Target, a coral (Scleractinia) ribosomal protein eL8/eL30/eS12/Gadd45 domain-containing protein: MTQETIENETDEFCRENMGDMVHRLKIRWALQEVLNQAQINGHLVCGVHDAANELAVDLDTIGLCVLVENPRADAGIQVHCRLIEAYCWECAIPVIKVNNSCKLSEMTKHHMMLREPLHCVLVKNLSSDVESVSTLLQFARHSPAPLLKIT

Starting binder, a 124-residue nanobody: QVQLQESGGGLEQAGDSLRLSCAASGLDFYIARMGWFRQAPGKEREFVAYIEIFYGTTYYTNSVKGRFTISRDNAKNTVYLQMNSLKPEDTAVYYCARLRRGSTDNLLAAADYWGQGTQVTVSS

In silico complex, binder last:
Amino acid sequence: MTQETIENETDEFCRENMGDMVHRLKIRWALQEVLNQAQINGHLVCGVHDAANELAVDLDTIGLCVLVENPRADAGIQVHCRLIEAYCWECAIPVIKVNNSCKLSEMTKHHMMLREPLHCVLVKNLSSDVESVSTLLQFARHSPAPLLKIT
Amino acid sequence: QVQLQESGGGLEQAGDSLRLSCAASGLDFYIARMGWFRQAPGKEREFVAYIEIFYGTTYYTNSVKGRFTISRDNAKNTVYLQMNSLKPEDTAVYYCARLRRGSTDNLLAAADYWGQGTQVTVSS
């Protein structure tokens, strides 16, 4: 293998990894911005019980569901999240999954309430005209309930 | 204010085609469930088709399957009904509607916003 061949393979590998990282950071920033604005406007519904209730009574205002996918979480929490996901799917509510409940709590400032980490957040009254919302919705549409890894 | 405006109705002959449009404003189109209904003279308004805008999933009443196609254009906040192989029994006022989510027991009862309607007449 020539030196030129080795350098070309390295450049392509680095380019692909950089592109993937930039894409995930863009989606992560969009999620943070959407959650910030929703929190400021009083449009967040936090926690599996409050989310289930809101889905039952005010379904038409719900624009996005963020669920924590954690296979090591309590079995009851996993069941509740699967039921919420199934209902969102039936109603065509966009779903995004994240891998970290503590980080989600941090992004919504929920951790400052001295509560258990969040496993579910609903966002109400989204406008697709907002760039961060549009970015997040493209991610959600690309595959069913896509996982966004946040650290 | 939710507003739904139908257009594209007209007089056609059996076997012809016609495309209806519904421009929507004042709602969150991206997650909407949008449908078409029709009402023939002296009959109850009946469901024709709906589309879930976000995923593009469609559903049709049996009498129009294979002949009608519902579609959307997200950039224009518009829903279309392409009607092929028209029959005299397709004669009706066609209404665009936004359907509430959740229960699907009665699609007519789920419609909470309506357009003014557009007349489609199909002569034999």
């Amino acid at each position: 293998m020539t030196q030129e061949t080795i350098e070309n393979e390295t450049d392509e590998f680095c380019r692909e990894n950089m592109g993937d990282m930039v894409h995930r950071l863009k989606i992560r920033w969009a999620l943070q911005e959407v959650l910030n604005q929703a929190q400021i406007n009083g449009h967040l519904v936090c926690g599996v019980h409050d989310a289930a209730n809101e889905l039952a009574v005010d379904l038409d205002t719900i624009g996005l569901c963020v669920l924590v996918e954690n296979p090591r979480a309590d079995a009851g929490i996993q069941v509740h999240c699967r039921l919420i996901e199934a209902y969102c799917w039936e109603c065509a509510i966009p779903v995004i999954k994240v891998n970290n409940s503590c980080k989600l709590s941090e992004m919504t400032k929920h951790h400052m309430m001295l509560r258990e980490p969040l496993h579910c957040v609903l966002v109400k009254n989204l406008s697709s005209d907002v760039e961060s919302v549009s970015t997040l919705l493209q991610f959600a549409r690309h595959s069913p309930a896509p996982l966004l890894k946040i650290t | 204010q939710v507003q739904l405006q139908e257009s594209g109705g007209g007089l056609e002959q059996a076997g012809d085609s016609l495309r209806l449009s519904c421009a929507a404003s004042g709602l969150d189109f991206y997650i909407a469930r949008m449908g078409w209904f029709r009402q023939a003279p002296g009959k109850e308004r009946e469901f024709v088709a709906y589309i879930e805008i976000f995923y593009g999933t469609t559903y049709y009443t049996n009498s129009v399957k294979g002949r009608f196609t519902i579609s959307r254009d997200n950039a224009k906040n518009t829903v279309y009904l392409q009607m092929n192989s028209l029959k005299p029994e397709d004669t009706a006022v066609y209404y665009c509607a936004r359907l509430r989510r959740g229960s699907t027991d009665n699609l007519l009862a789920a419609a909470d916003y309506w357009g003014q309607g557009t007349q489609v007449t199909v002569s034999s």

The site spanned target helices and neighboring loops. In the binder's CDR1, Tyr30 hydrogen-bonded to the backbone of target Gly63, and Ile31 rested on target Pro94. In CDR2, Phe54 lay against target Pro94, Leu137, Ala140 and Arg141, Tyr55 against Trp89 and Ala92, and Glu52 against Ala92. In CDR3, Arg101 met target Leu59 and Cys91, while Asp112 sat near the like charge of target Asp60.

Residues are numbered sequentially along each chain, without an antibody numbering scheme. All structures and binding outcomes here were computed, and none was measured in an experiment. Each round made swaps in the parent, the best binder up to that point.

Round 1 made Arg101→Glu + Gly102→Asn in CDR3, and computed binding went down sharply. Arg101 had leaned on target Leu59 and Cys91, which Gly102 only grazed, and the variant could not be placed reliably. A carboxylate near target Asp60 may have been repelled, though replacing the flexible glycine could also have strained the loop.

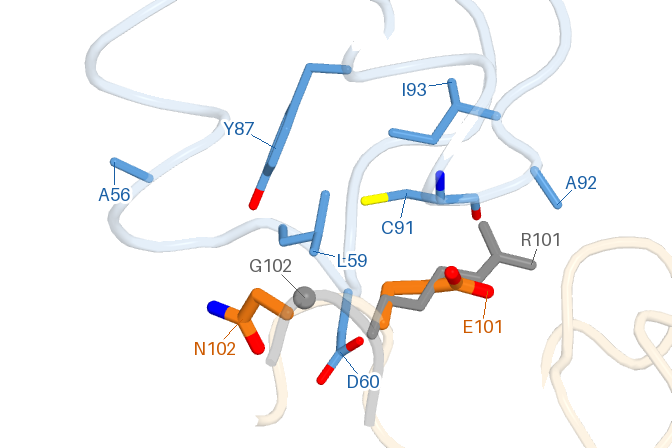
Arg101→Glu + Gly102→Asn laid onto the parent's pose near target Leu59, Asp60 and Cys91, with old side chains gray, new ones orange and target residues blue. Only one of the repeated predictions is pictured each time, with dashes for its possible hydrogen bonds; the discussion ignores those that don't recur across predictions.

Round 2, Arg33→Lys + Arg101→Val, was predicted to destabilize the complex greatly. Arg33 in CDR1 had only brushed target Glu90, and lysine preserved its charge. Valine lacks both the reach and the charge of Arg101, making it the likelier cause, but the swaps were not separated and no dependable pose emerged.

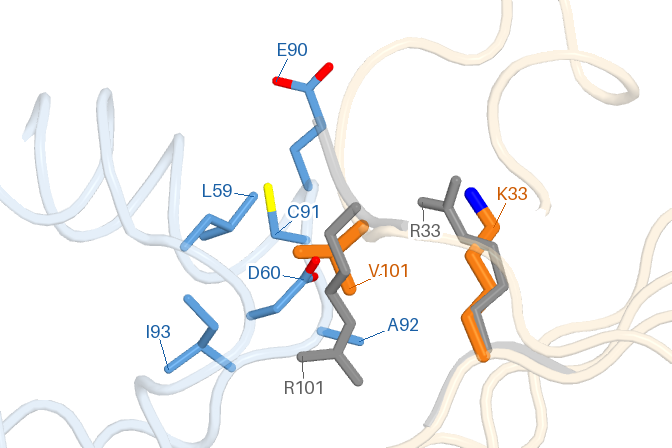
Arg33→Lys + Arg101→Val superimposed on the parent's pose, with target Leu59, Glu90 and Cys91.

In round 3, Phe54→Asp + Tyr55→Trp made the modelled interaction far weaker. These CDR2 rings had covered a largely nonpolar target surface including Trp89, Ala92, Pro94 and Leu137. The variant's position was uncertain. Burying aspartate there would probably be costly, and the larger tryptophan may also have fitted poorly.

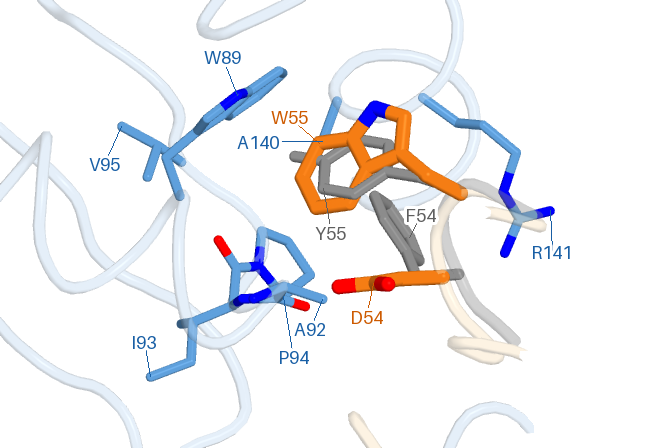
Phe54→Asp + Tyr55→Trp laid onto the parent's pose beside target Trp89, Pro94 and Arg141.

Round 4 introduced Asp28→His + Ile31→Leu in CDR1, which was computed to be favorable. Asp28 had scarcely reached target Leu126, whereas histidine hydrogen-bonded to its backbone. Leu31 kept the contact with target Pro94 and added Gly63, perhaps because branching farther from the backbone suited that surface. Either swap could have supplied the gain, and both were carried forward.

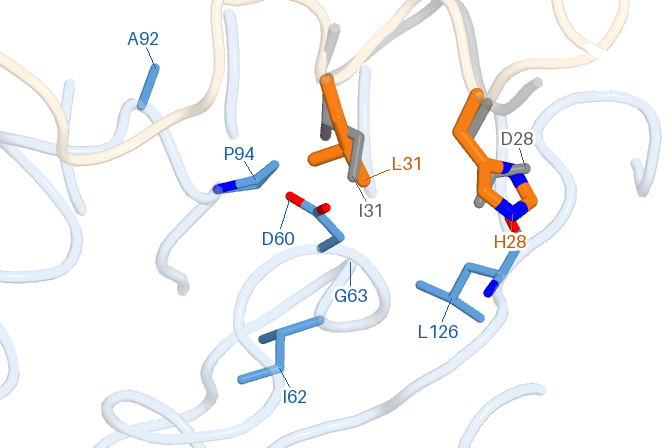
Asp28→His + Ile31→Leu with target Gly63, Pro94 and Leu126.

With Glu52→Phe + Arg101→Met in round 5, computed binding fell steeply. In the parent, Glu52 touched target Ala92, and Arg101 now hydrogen-bonded to the backbone of target Leu59, Asp60 and Ile62. No convincing pose was found for the variant. Methionine is long but cannot donate those bonds, and phenylalanine may have crowded the CDR2 contact.

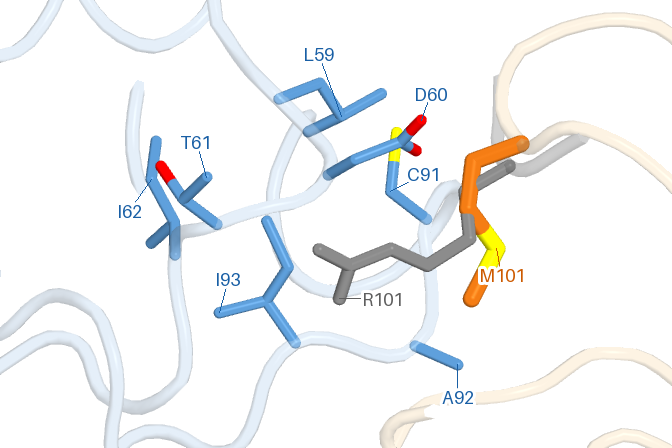
Arg101→Met overlaid on the parent's pose, with target Leu59, Asp60 and Ile62.

Round 6 tried Leu31→Phe + Arg33→Pro, a pair computed to be highly unfavorable. Phe31 reached target Leu126 and Leu137 but left Pro94, and proline gave up the hydrogen bond Arg33 made in this parent to the backbone of target Glu90. The binder shifted: Tyr30 lost its bond to target Gly63, and Arg101 lost its bond to target Asp60 and its contact with Cys91. Either the bulky ring or the rigid proline could have displaced CDR1.

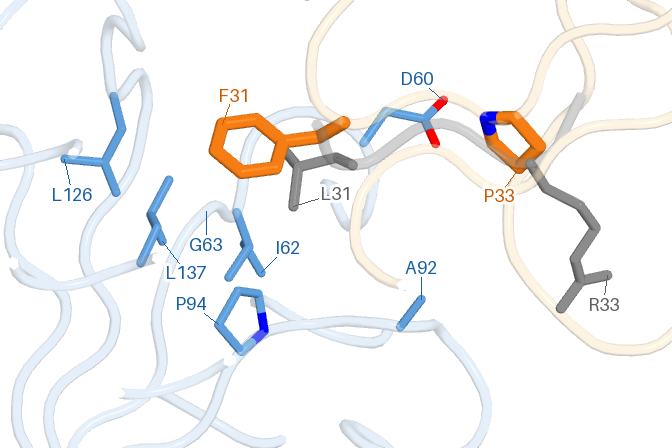
Leu31→Phe + Arg33→Pro with target Gly63, Pro94, Leu126 and Leu137.

The modelled interaction got weaker in round 7, with Tyr30→His + Leu31→Asn. His30 lay against target Leu126 and Leu137 without tyrosine's bond to Gly63. Asn31 bonded to the backbone of target Ile62 but surrendered the packing against Gly63 and Pro94. Bonds from binder Arg33 and Arg101 to target Glu90 and Asp60, respectively, also went. The new polar contact apparently did not repay these losses.

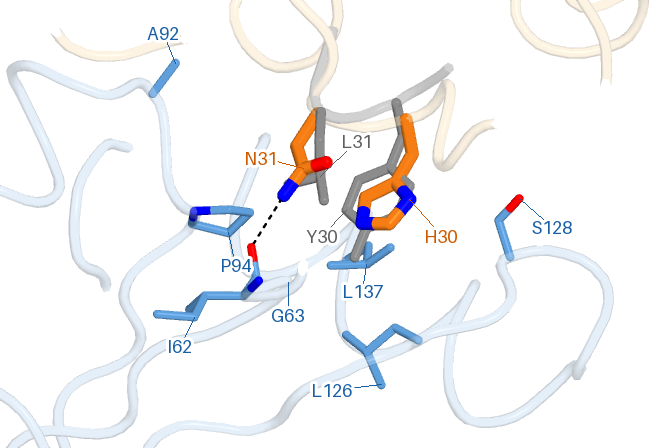
Tyr30→His + Leu31→Asn among target Ile62, Gly63, Pro94 and Leu137.

Round 8 made the single swap Tyr55→Arg, and computed binding went down. Arginine still lay against target Trp89 and Ala92 and added a hydrogen bond to the Trp89 backbone, while binder Arg33 lost its bond to target Glu90. An aromatic ring probably covered this patch better than a flexible, charged chain.

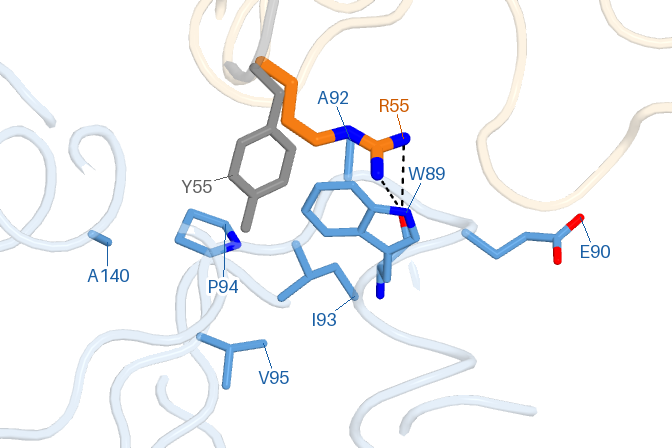
Tyr55→Arg beside target Trp89, Glu90 and Ala92.

Round 9 tested Leu31→Phe alone, and it was predicted to destabilize the complex severely. Leucine had fitted against target Gly63 and Pro94, but with phenylalanine the binder had no trustworthy placement. This swap was therefore damaging even without the proline of round 6, suggesting limited room at position 31.

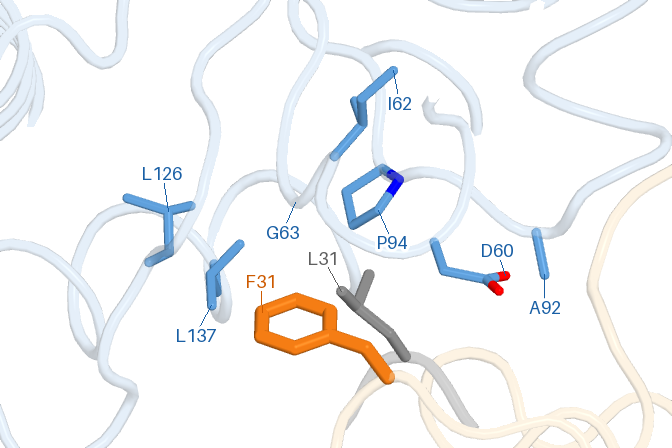
Leu31→Phe with target Ile62, Gly63 and Pro94.

In round 10, His28→Glu + Tyr30→Ser made the modelled interaction stronger. Glu28 exchanged histidine's bond to target Leu126 for contact with Ser127 and Ser128, hydrogen-bonding to both the backbone and side chain of Ser128. A carboxylate is a natural partner for such amide and hydroxyl donors. Ser30 hardly touched the target, giving up tyrosine's packing and its bond to target Gly63.

Elsewhere, binder Leu31 reached target Leu137, while binder Arg100 and the backbone of Arg101 engaged target Asp60. Arg101 lost its earlier bond to the Asp60 backbone and its contact with target Cys91, and binder Arg33 let go of target Glu90. The smaller serine may have allowed this resettling, but its share was not isolated. Both swaps entered the parent.

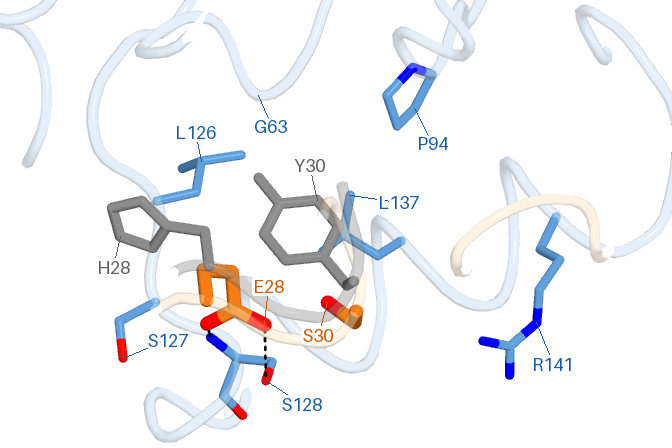
His28→Glu + Tyr30→Ser with target Gly63, Ser127, Ser128 and Leu137.

Round 11, Tyr55→His + Arg100→Met, sent computed binding far down. Tyr55 had covered target Trp89 and Ala92, and Arg100 had rested against target Asp60. The variant gave no reliable pose. A smaller, more polar ring and the removal of a positive charge beside aspartate were both plausible causes.

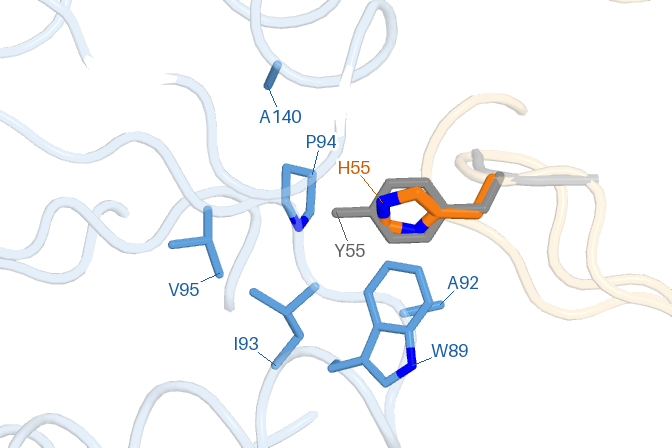
Tyr55→His laid onto the parent's pose near target Trp89 and Ala92.

Round 12 made Thr57→Arg in CDR2, which was predicted to stabilize the complex. Threonine had made no lasting contact, whereas arginine lay against target Trp89 and hydrogen-bonded to its backbone. Its length seemed to bridge a gap. Arginine had formed a similar bond from position 55 in round 8, but here the binder also kept Tyr55. The swap was retained.

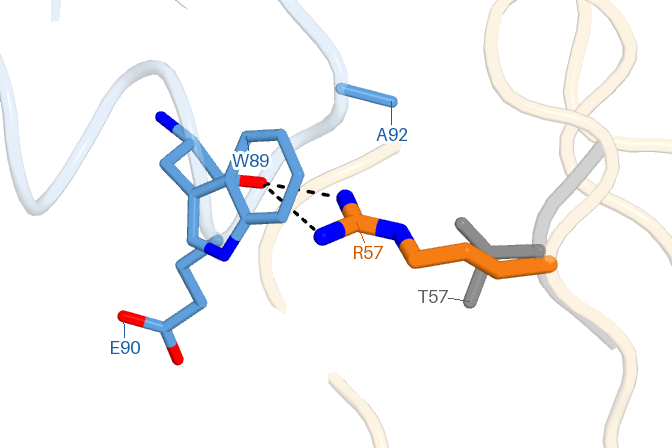
Thr57→Arg with target Trp89, Glu90 and Ala92.

Ser30→Leu + Tyr55→Ile, in round 13, was computed to be strongly unfavorable. Leu30 made fuller contact than serine with target Leu137 and Arg141, while Ile55 kept target Ala92 but lost Trp89. Binder Arg57 gained a bond to the backbone of target Glu90, and binder Glu28 lost its packing against target Ser128. The missing aromatic ring may have mattered most, though leucine could have disturbed CDR1.

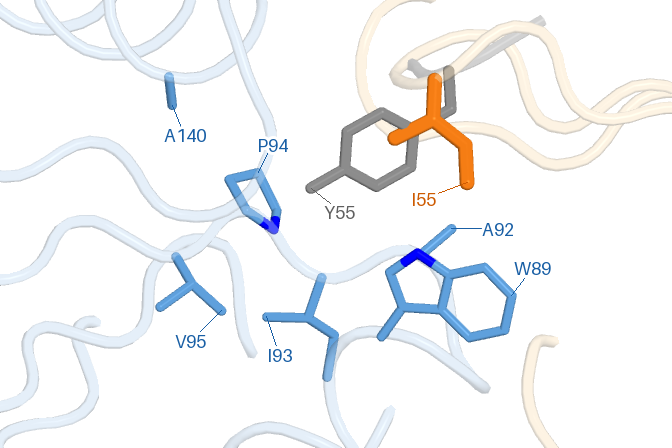
Tyr55→Ile beside target Trp89, Ala92 and Pro94.

After Glu28→Tyr + Gly102→Ser in round 14, the modelled interaction weakened. Tyr28 spread over target Leu126, Ser127, Ser128 and Leu137 but lacked glutamate's hydrogen bonds, and binder Leu31 came away from target Gly63. Ser102 merely skimmed target Leu59. Broader packing seemed a poor substitute for the bonds to Ser128, although an effect on CDR3 could not be excluded.

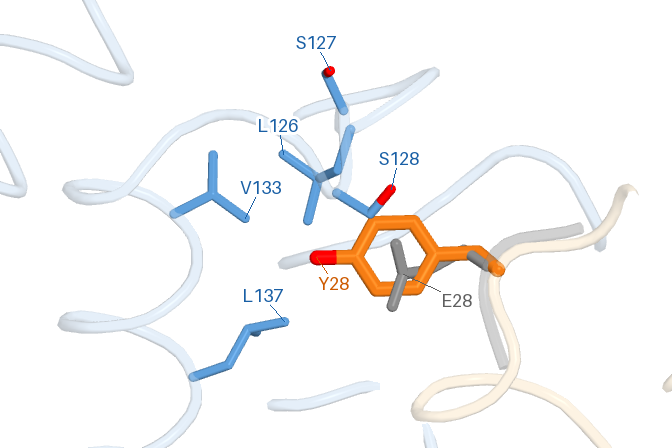
Glu28→Tyr with target Leu126, Ser127, Ser128 and Leu137.

Round 15 combined Glu28→Gln + Arg57→Trp, and computed binding dropped a long way. Gln28 still touched target Ser128 but no longer hydrogen-bonded to it. Trp57 lay against target Trp89 and Ala92 without arginine's bond to the backbone. Both positions kept some packing while losing polar contacts, so either could explain the decline.

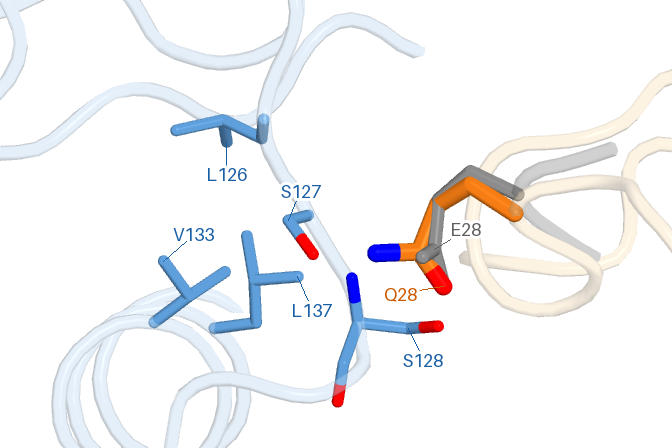
Glu28→Gln near target Ser127 and Ser128.

The best design was the one from round 12, carrying Asp28→Glu + Tyr30→Ser + Ile31→Leu + Thr57→Arg relative to the start. Its predicted binding was far better than the starting nanobody's, and its interface was modelled with confidence.

Its sequence: QVQLQESGGGLEQAGDSLRLSCAASGLEFSLARMGWFRQAPGKEREFVAYIEIFYGRTYYTNSVKGRFTISRDNAKNTVYLQMNSLKPEDTAVYYCARLRRGSTDNLLAAADYWGQGTQVTVSS

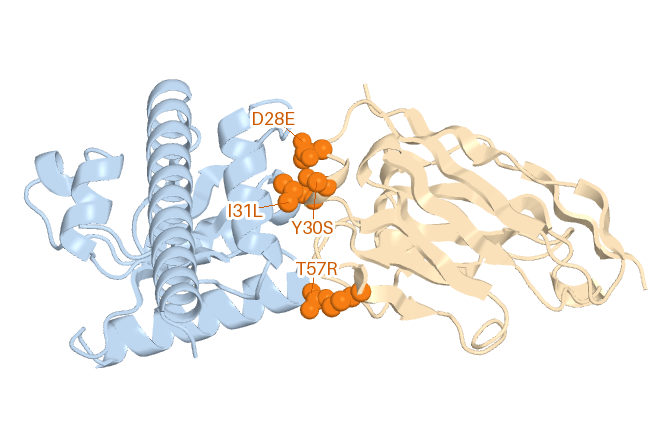
The whole final complex, with the target pale blue, the binder pale orange and side chains that differ from the start as orange spheres.

The predictions favored a binder with a nonpolar center flanked by hydrogen bonds. At the center, binder Leu31 and Phe54 shared target Pro94 and Leu137, while Tyr55 covered target Trp89 and Ala92, with Glu52 alongside. Around them, the preferred binder residues were glutamate at 28 for target Ser128, accompanied by a small serine at 30, and arginine at 57 for the target Trp89 backbone. In CDR3, Arg100 met target Asp60, and Arg101 bonded to the backbone of target Leu59, Ile62 and Cys91, a role suited to a long, positively charged donor.

The clearest things to avoid, from single swaps, were phenylalanine at binder position 31 and arginine at 55. Paired swaps argued less directly against an acid at 54, a neutral replacement for Glu28, tryptophan at 57, and giving up Tyr55, Arg100 or Arg101. Added contact alone did not assure better predicted binding, and the one isolated gain came from lengthening a side chain that had no steady contact to lose.